Designing a minibinder against a Dam methyltransferase

Our target is DNA N-6-adenine-methyltransferase (Dam) from a marine sediment metagenome, or possibly one domain of it.

Target sequence: MNTEWETPDYIFEPLQKEFDLDLDVCASHENAKLPNYFTKEDDGLVQHWGSHRVWCNPPYGRGLIEPWVRKAYRRPVYTLTVILLPAWTDRRWFHRYVWDGECPQSGIRVRLLEGRPRFLENGVPSKNTGTFGSMVVIFGA

Starting binder: QSPPATDAEVRAFLRYNMRRLGIRDPAEVRELLRENMEHFKRLPAHQRQGLMDAYRRARRAARRR

In silico complex, binder last:
């Protein structure tokens, strides 16, 4: 099962402009959205995200999302992380790291995307995606 | 070429960011100060300097008003 999808430009480009993103922590040499990026071999989870304005489109496989959300959650107050996630509001990681009953936790913003995005595979929209809703979660300011 | 930040200035910078995030609860602020001082000290020097330069610019701009 492919767990690594490329974000379509219509989602990424507005976010890049709004937040001045400068580091892609979940990339490959083929799908990086920013000039500075970590690959699977680098492993963005063990890297310093430091003072960066981070883009994160994590792998969506079983048990693969939560570590990325946890790292974004445990951020220094000077780090900004914008993470693209499936809108699986039933999952434990959503309630542990994103949500507080009726609203996002302090310092977190959630933007629910309209429609079901088709992610890119080899530069073209994949027929194997587009079956789930997405949300953009913003950790920090 | 700006001077290195003291611990007091770093704490002021961290409180400034907490205010921007809407974090005002004293117990939460205290815990975040402790954690973020540790994170800040582990940053590469150029990142620490970049953060403090930006903070110092923001403070200077605020005083002009």
């Amino acid at each position: 099962m492919n767990t690594e999808w490329e974000t379509p430009d219509y989602i990424f480009e507005p976010l890049q402009k709004e937040f001045d993103l400068d580091l892609d922590v979940c990339a490959s040499h083929e799908n990086a959205k920013l000039p500075n990026y970590f690959t699977k071999e680098d492993d963005g989870l063990v890297q310093h995200w430091g003072s960066h304005r981070v883009w994160c489109n994590p792998p969506y496989g079983r048990g693969l999302i939560e570590p990325w959300v946890r790292k974004a959650y445990r951020r220094p107050v000077y780090t900004l992380t914008v993470i693209l996630l499936p809108a699986w509001t039933d999952r434990r990681w959503f309630h542990r790291y994103v949500w507080d009953g009726e609203c996002p936790q302090s310092g977190i913003r959630v933007r629910l995307l309209e429609g079901r995005p088709r992610f890119l595979e080899n530069g073209v929209p994949s027929k194997n995606t587009g079956t789930f809703g997405s949300m953009v979660v913003i950790f920090g300011a | 070429q700006s001077p290195p930040a003291t611990d007091a200035e770093v704490r002021a910078f961290l409180r400034y960011n907490m205010r921007r995030l809407g974090i005002r609860d004293p117990a939460e602020v205290r815990e975040l100060l402790r954690e973020n001082m540790e994170h800040f000290k582990r940053l590469p020097a150029h990142q620490r300097q970049g953060l403090m330069d930006a903070y110092r610019r923001a403070r200077r701009a605020a005083r002009r008003r």

Nothing here is measured in a lab: both the structures and the outcomes are computed predictions.

In round one, the binder goes from V to T at position 10, in helix 1, and M to I at position 52, in helix 3. Neither original residue keeps contact with the target. The pair is predicted to be tolerated, ranking about level with the start. The new residues make no lasting contact either, which probably explains it. The starting binder remains the parent, the best design so far, on which we build.

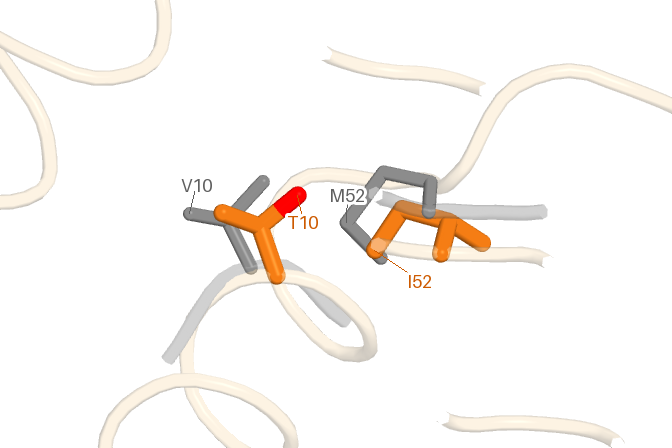
V to T at 10 and M to I at 52, with old side chains gray and new ones orange; target residues, otherwise blue, are too distant to appear. Here and below, any dashes link polar atoms that lie close in one sampled model; only those that persist from model to model count as bonds in the text.

Round two changes R to F at position 42, in helix 2, and L to I at position 43, in the following loop. R42 grazes the target's H48, while L43 rests on its G50 and Y78. Computed binding goes down sharply, and the variant has no reliable placement. Isoleucine's branching near the backbone may fit badly, though the phenylalanine could equally be responsible.

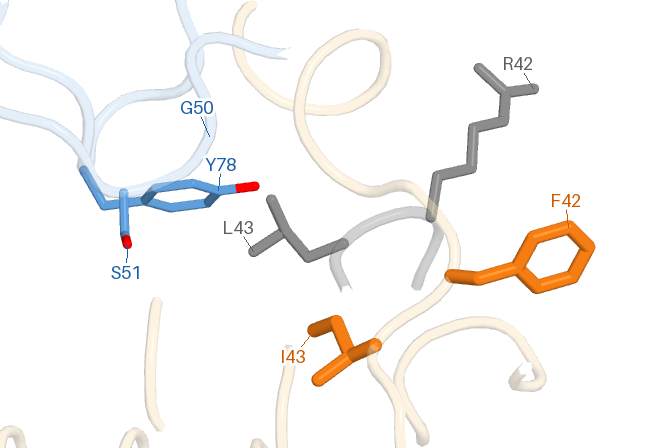
L to I at 43 and R to F at 42, overlaid on the parent's pose with target G50, S51 and Y78.

Round three brings N to T at position 17, in helix 1, and R to T at loop position 24. N17 lies against target V77, and R24 has no stable partner. This design ranks far better and becomes the parent. T17 still meets V77, and T24 stays free. Threonine's methyl group may suit the nonpolar valine better than an amide does, but we cannot separate the two replacements.

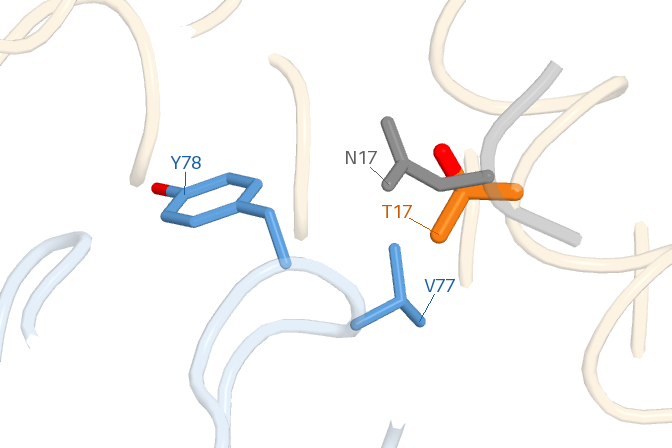
N to T at 17, with target V77 and Y78.

In round four we have H to Y at position 39, in helix 2, and L to F at position 51, in helix 3. H39 touches target P76 and hydrogen-bonds through its backbone to Y78, while L51 sits against target S51 and Y78. The result is a much poorer predicted binder. The new rings keep the old packing partners and the binder gains contacts with target V77 and S106, but the bond from position 39 disappears, as does one from binder Q47 to the S51 backbone. The added bulk may shift the binder.

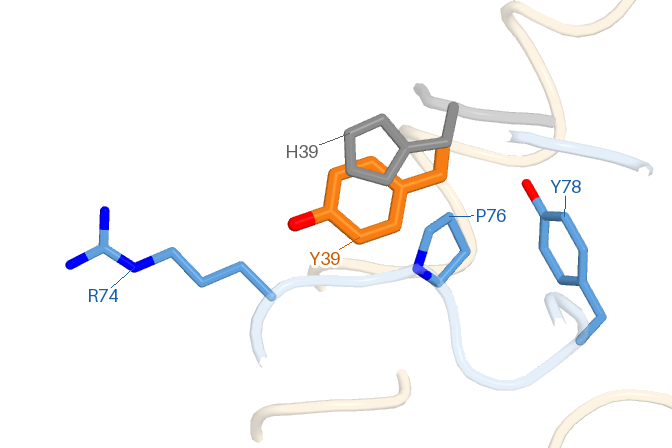
H to Y at 39, with target R74, P76 and Y78.

Round five alters helix 1, with F to E at position 13 and L to E at position 21. F13 leans on target Y78. L21 nestles among target V77, G107, G140 and A141, sharing a backbone hydrogen bond with G107. The pair is predicted to be severely damaging, and no convincing complex emerges. Burying negative charge against these largely nonpolar surfaces is probably costly.

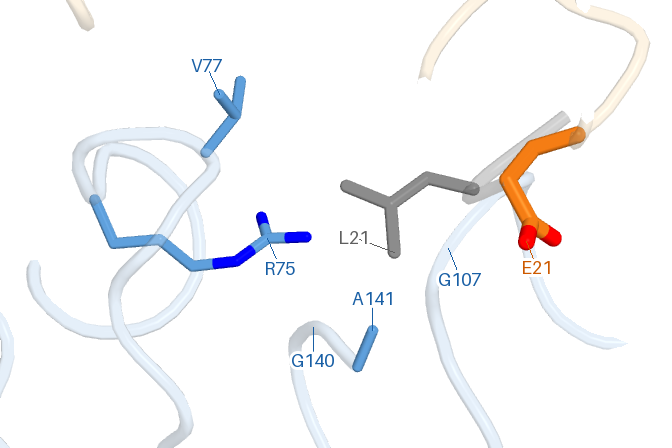
L to E at 21, overlaid on the parent's pose with target R75, V77, G107, G140 and A141.

For round six, take N to W at position 36, in helix 2, and L to D at position 43. N36 touches target V77 and hydrogen-bonds to its backbone, while L43 covers target G50 and Y78. The variant ranks far worse, and its position on the target is uncertain. Tryptophan may be too large to replace the amide, and aspartate puts charge where a nonpolar side chain was.

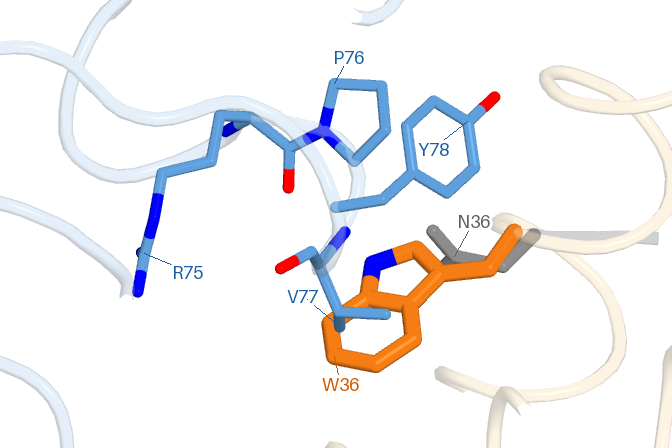
N to W at 36, overlaid on the parent's pose with target R75, P76, V77 and Y78.

Round seven pairs T to M at position 17 with L to H at position 21. Both old residues meet target V77, and L21 also reaches G107, G140 and A141. Computed binding goes down. M17 stays on V77 and H21 gains a hydrogen bond to that residue's backbone, but the G107 contacts vanish, along with the bond from binder H39 to target Y78. The new bond apparently does not repay those losses.

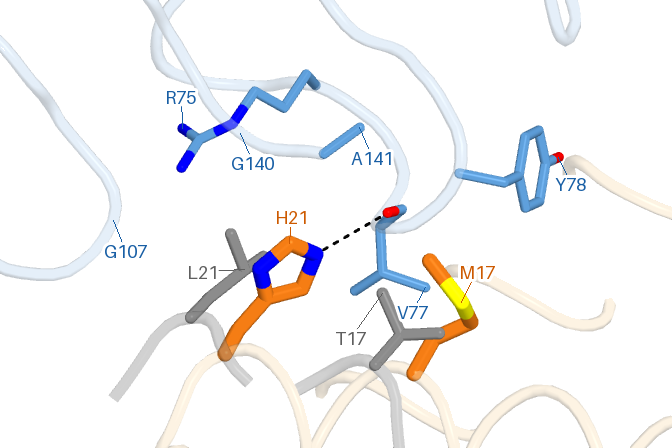
L to H at 21 and T to M at 17, with target R75, V77, Y78, G107, G140 and A141.

Round eight makes H to E at position 39 and Q to Y at position 47, in helix 3. H39 engages target P76 and Y78, and Q47 hydrogen-bonds to both the backbone and side chain of target S51. We get a poorer predicted binder. E39 only brushes the histidine's partners, and Y47 lies against target H52 instead of S51. Losing hydrogen bonds at both sites is a plausible cause.

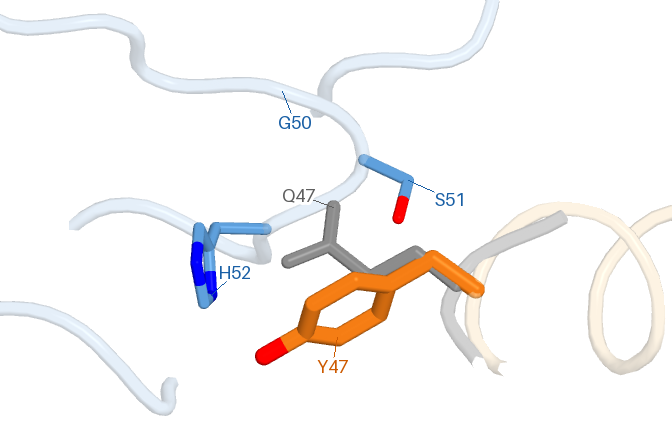
Q to Y at 47, with target G50, S51 and H52.

In round nine, the replacements are R to Y at position 20, in helix 1, and G to L at position 22, in the adjoining loop. R20 skims target A141, and the G22 backbone hydrogen-bonds to target S106. Computed binding goes down steeply, leaving no dependable structure to inspect. Glycine may allow a turn out of the helix that leucine resists, although the tyrosine may also contribute.

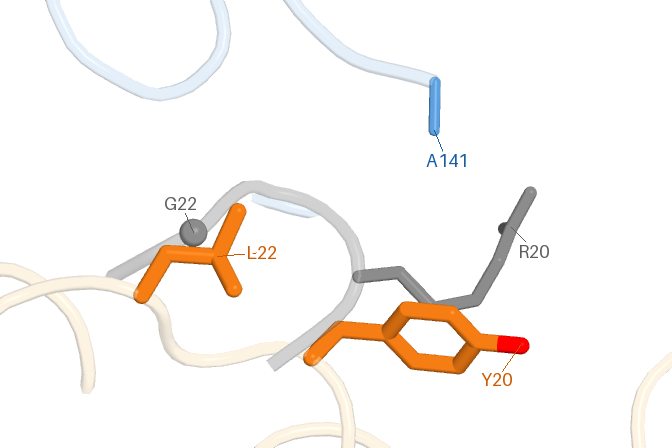
G to L at 22 and R to Y at 20, overlaid on the parent's pose with target A141.

Round ten combines R to A at position 20 with L to F at position 32, in helix 2. The old side chains make only glancing contact, with target A141 and V77 respectively. This design ranks much worse and cannot be placed with confidence. Such light contacts do not explain so large a loss.

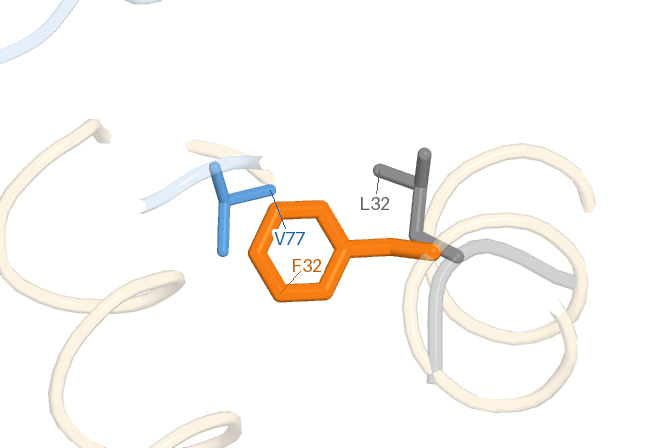
L to F at 32, overlaid on the parent's pose with target V77.

Round eleven gives us M to L at position 18, in helix 1, and L to F at position 43. M18 just reaches target V77, while L43 sits on target G50 and Y78. The combination is predicted to be very damaging, with no clear bound arrangement. Both positions remain hydrophobic, so shape seems the likelier problem.

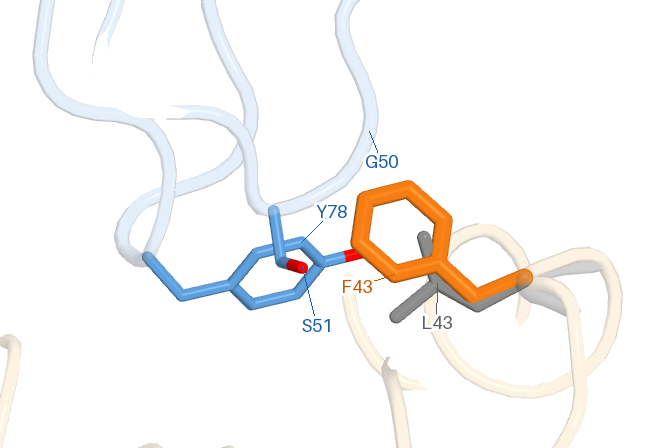
L to F at 43, overlaid on the parent's pose with target G50, S51 and Y78.

In round twelve, we see F to N at position 40, in helix 2, and L to M at position 43. Both old residues press against target Y78, and F40 also hydrogen-bonds to it through the backbone. The variant is a far poorer predicted binder, and its placement is unresolved. Removing a ring and making its neighbor more flexible may undo the pocket around Y78.

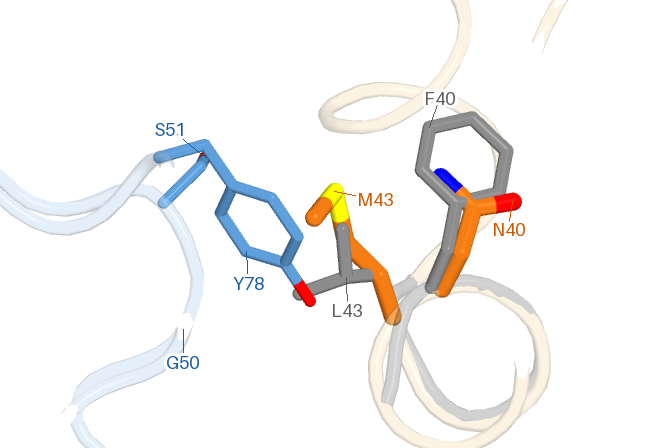
L to M at 43 and F to N at 40, overlaid on the parent's pose with target G50, S51 and Y78.

Round thirteen joins T to M at position 17 with Q to L at position 47. T17 contacts target V77, and Q47 bonds to target S51. The design ranks worse. M17 keeps its partner, but L47, whose side chain cannot hydrogen-bond, hardly reaches S51. The bond from binder H39 to target Y78 is lost, as in round seven, suggesting that the longer methionine may disturb it.

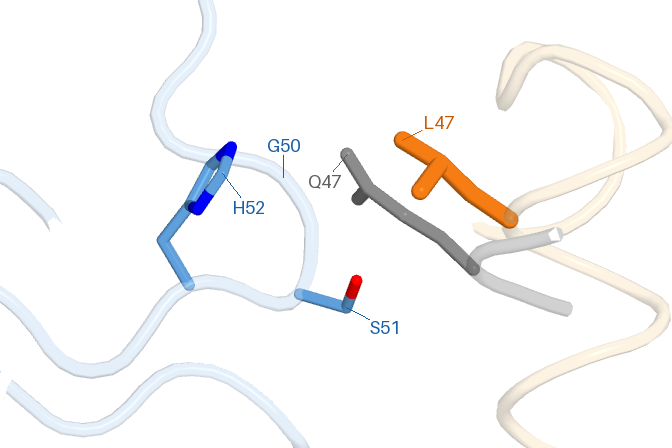
Q to L at 47, with target G50, S51 and H52.

Round fourteen introduces T to D at position 6, in the loop before helix 1, and E to R at position 28, in helix 2. Neither old residue has a lasting target contact. Computed binding goes up substantially, and this becomes the parent. D6 stays off the target, R28 grazes target Y73, and binder R20 gains a hydrogen bond to the backbone of target A141. These modest changes hardly explain the gain, though altered charge or steadier helices might contribute.

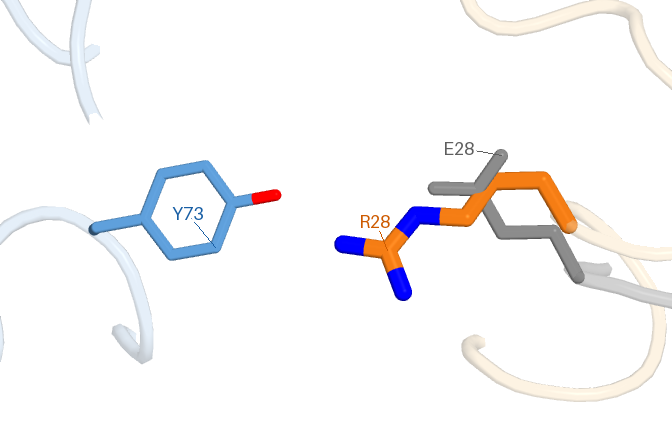
E to R at 28, with target Y73.

For round fifteen, consider F to Y at position 13 and L to V at position 51. Both old residues flank target Y78, and L51 also meets target S51. The variant ranks far below the parent. Y13 still touches Y78, but V51 loses it and scarcely reaches S51. Binder R20 also loses its bond to A141, and binder Q47 its packing against S51. Valine may be too short, though the added hydroxyl could matter too.

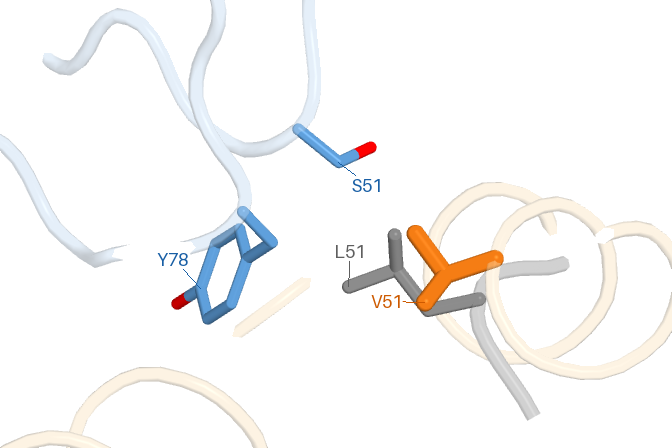
L to V at 51, with target S51 and Y78.

Round sixteen changes L to I at position 14, in helix 1, and N to Y at position 36. L14 rests on target Y78, while N36 lies against target P76 and V77 and bonds to the V77 backbone. Computed binding goes down a long way, with no trustworthy pose. As in round six, a large ring may not fit the asparagine's place, but the isoleucine could also disturb packing.

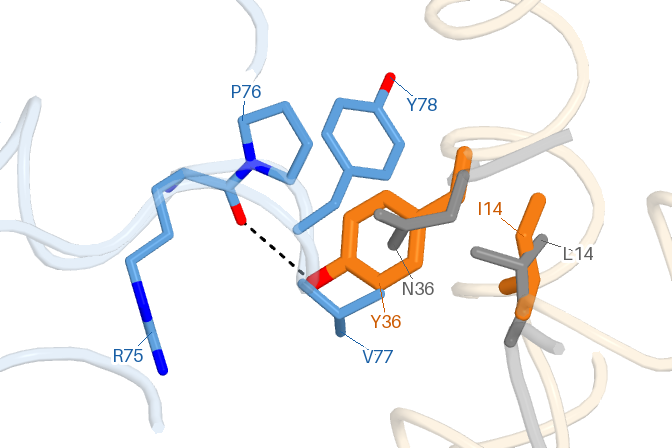
N to Y at 36 and L to I at 14, overlaid on the parent's pose with target R75, P76, V77 and Y78.

Round seventeen makes F to M at position 40 and Q to D at position 47. The old residues contact and hydrogen-bond to target Y78 and S51, respectively. The pair is predicted to be damaging. M40 touches Y78 without the backbone bond, D47 only brushes S51, and binder R20 loses its bond to target A141. Binder L32 and H39 gain packing on target V77 and Y78, apparently too little to compensate. Aspartate probably lacks glutamine's reach.

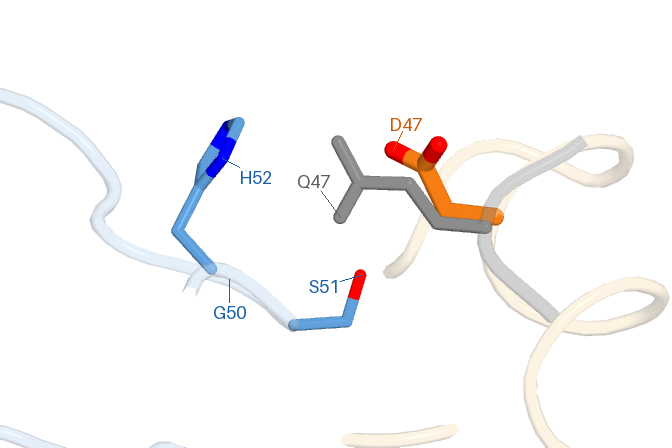
Q to D at 47, with target G50, S51 and H52.

The best design is therefore the one from round fourteen, a far better predicted binder than the start, with a confidently modelled interface. It carries T to D at position 6, N to T at position 17, R to T at position 24 and E to R at position 28.

Final binder: QSPPADDAEVRAFLRYTMRRLGITDPARVRELLRENMEHFKRLPAHQRQGLMDAYRRARRAARRR

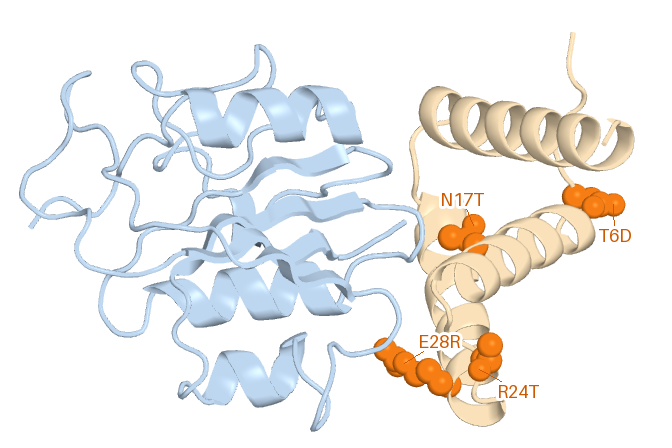
The final complex, with the target pale blue, the binder pale orange and side chains that differ from the start as orange spheres.

So what does this target want? The predictions favor a hydrophobic pocket around its Y78, built from binder F13, L14, F40, L43 and L51. They favor a compact T17 against target V77, a nonpolar L21 against target G107, G140 and A141, and H39 beside target P76. Around that core, the binder's N36 and Q47 offer amides to the target's V77 backbone and S51, R20 bonds to target A141, and the G22 backbone bonds to target S106. They also favor keeping binder D6, T24 and R28, although these make little or no contact.

Because every replacement comes paired with another, lessons about single positions remain inferences. Still, the predictions argue against acidic residues in the binder's nonpolar contacts, large rings at 36, losing the glycine at 22 or the glutamine at 47, and resizing the leucine at 51. Every variant that replaces L43 ranks far worse, even with another hydrophobic residue there, so this surface appears to ask for a particular shape as well as nonpolar chemistry.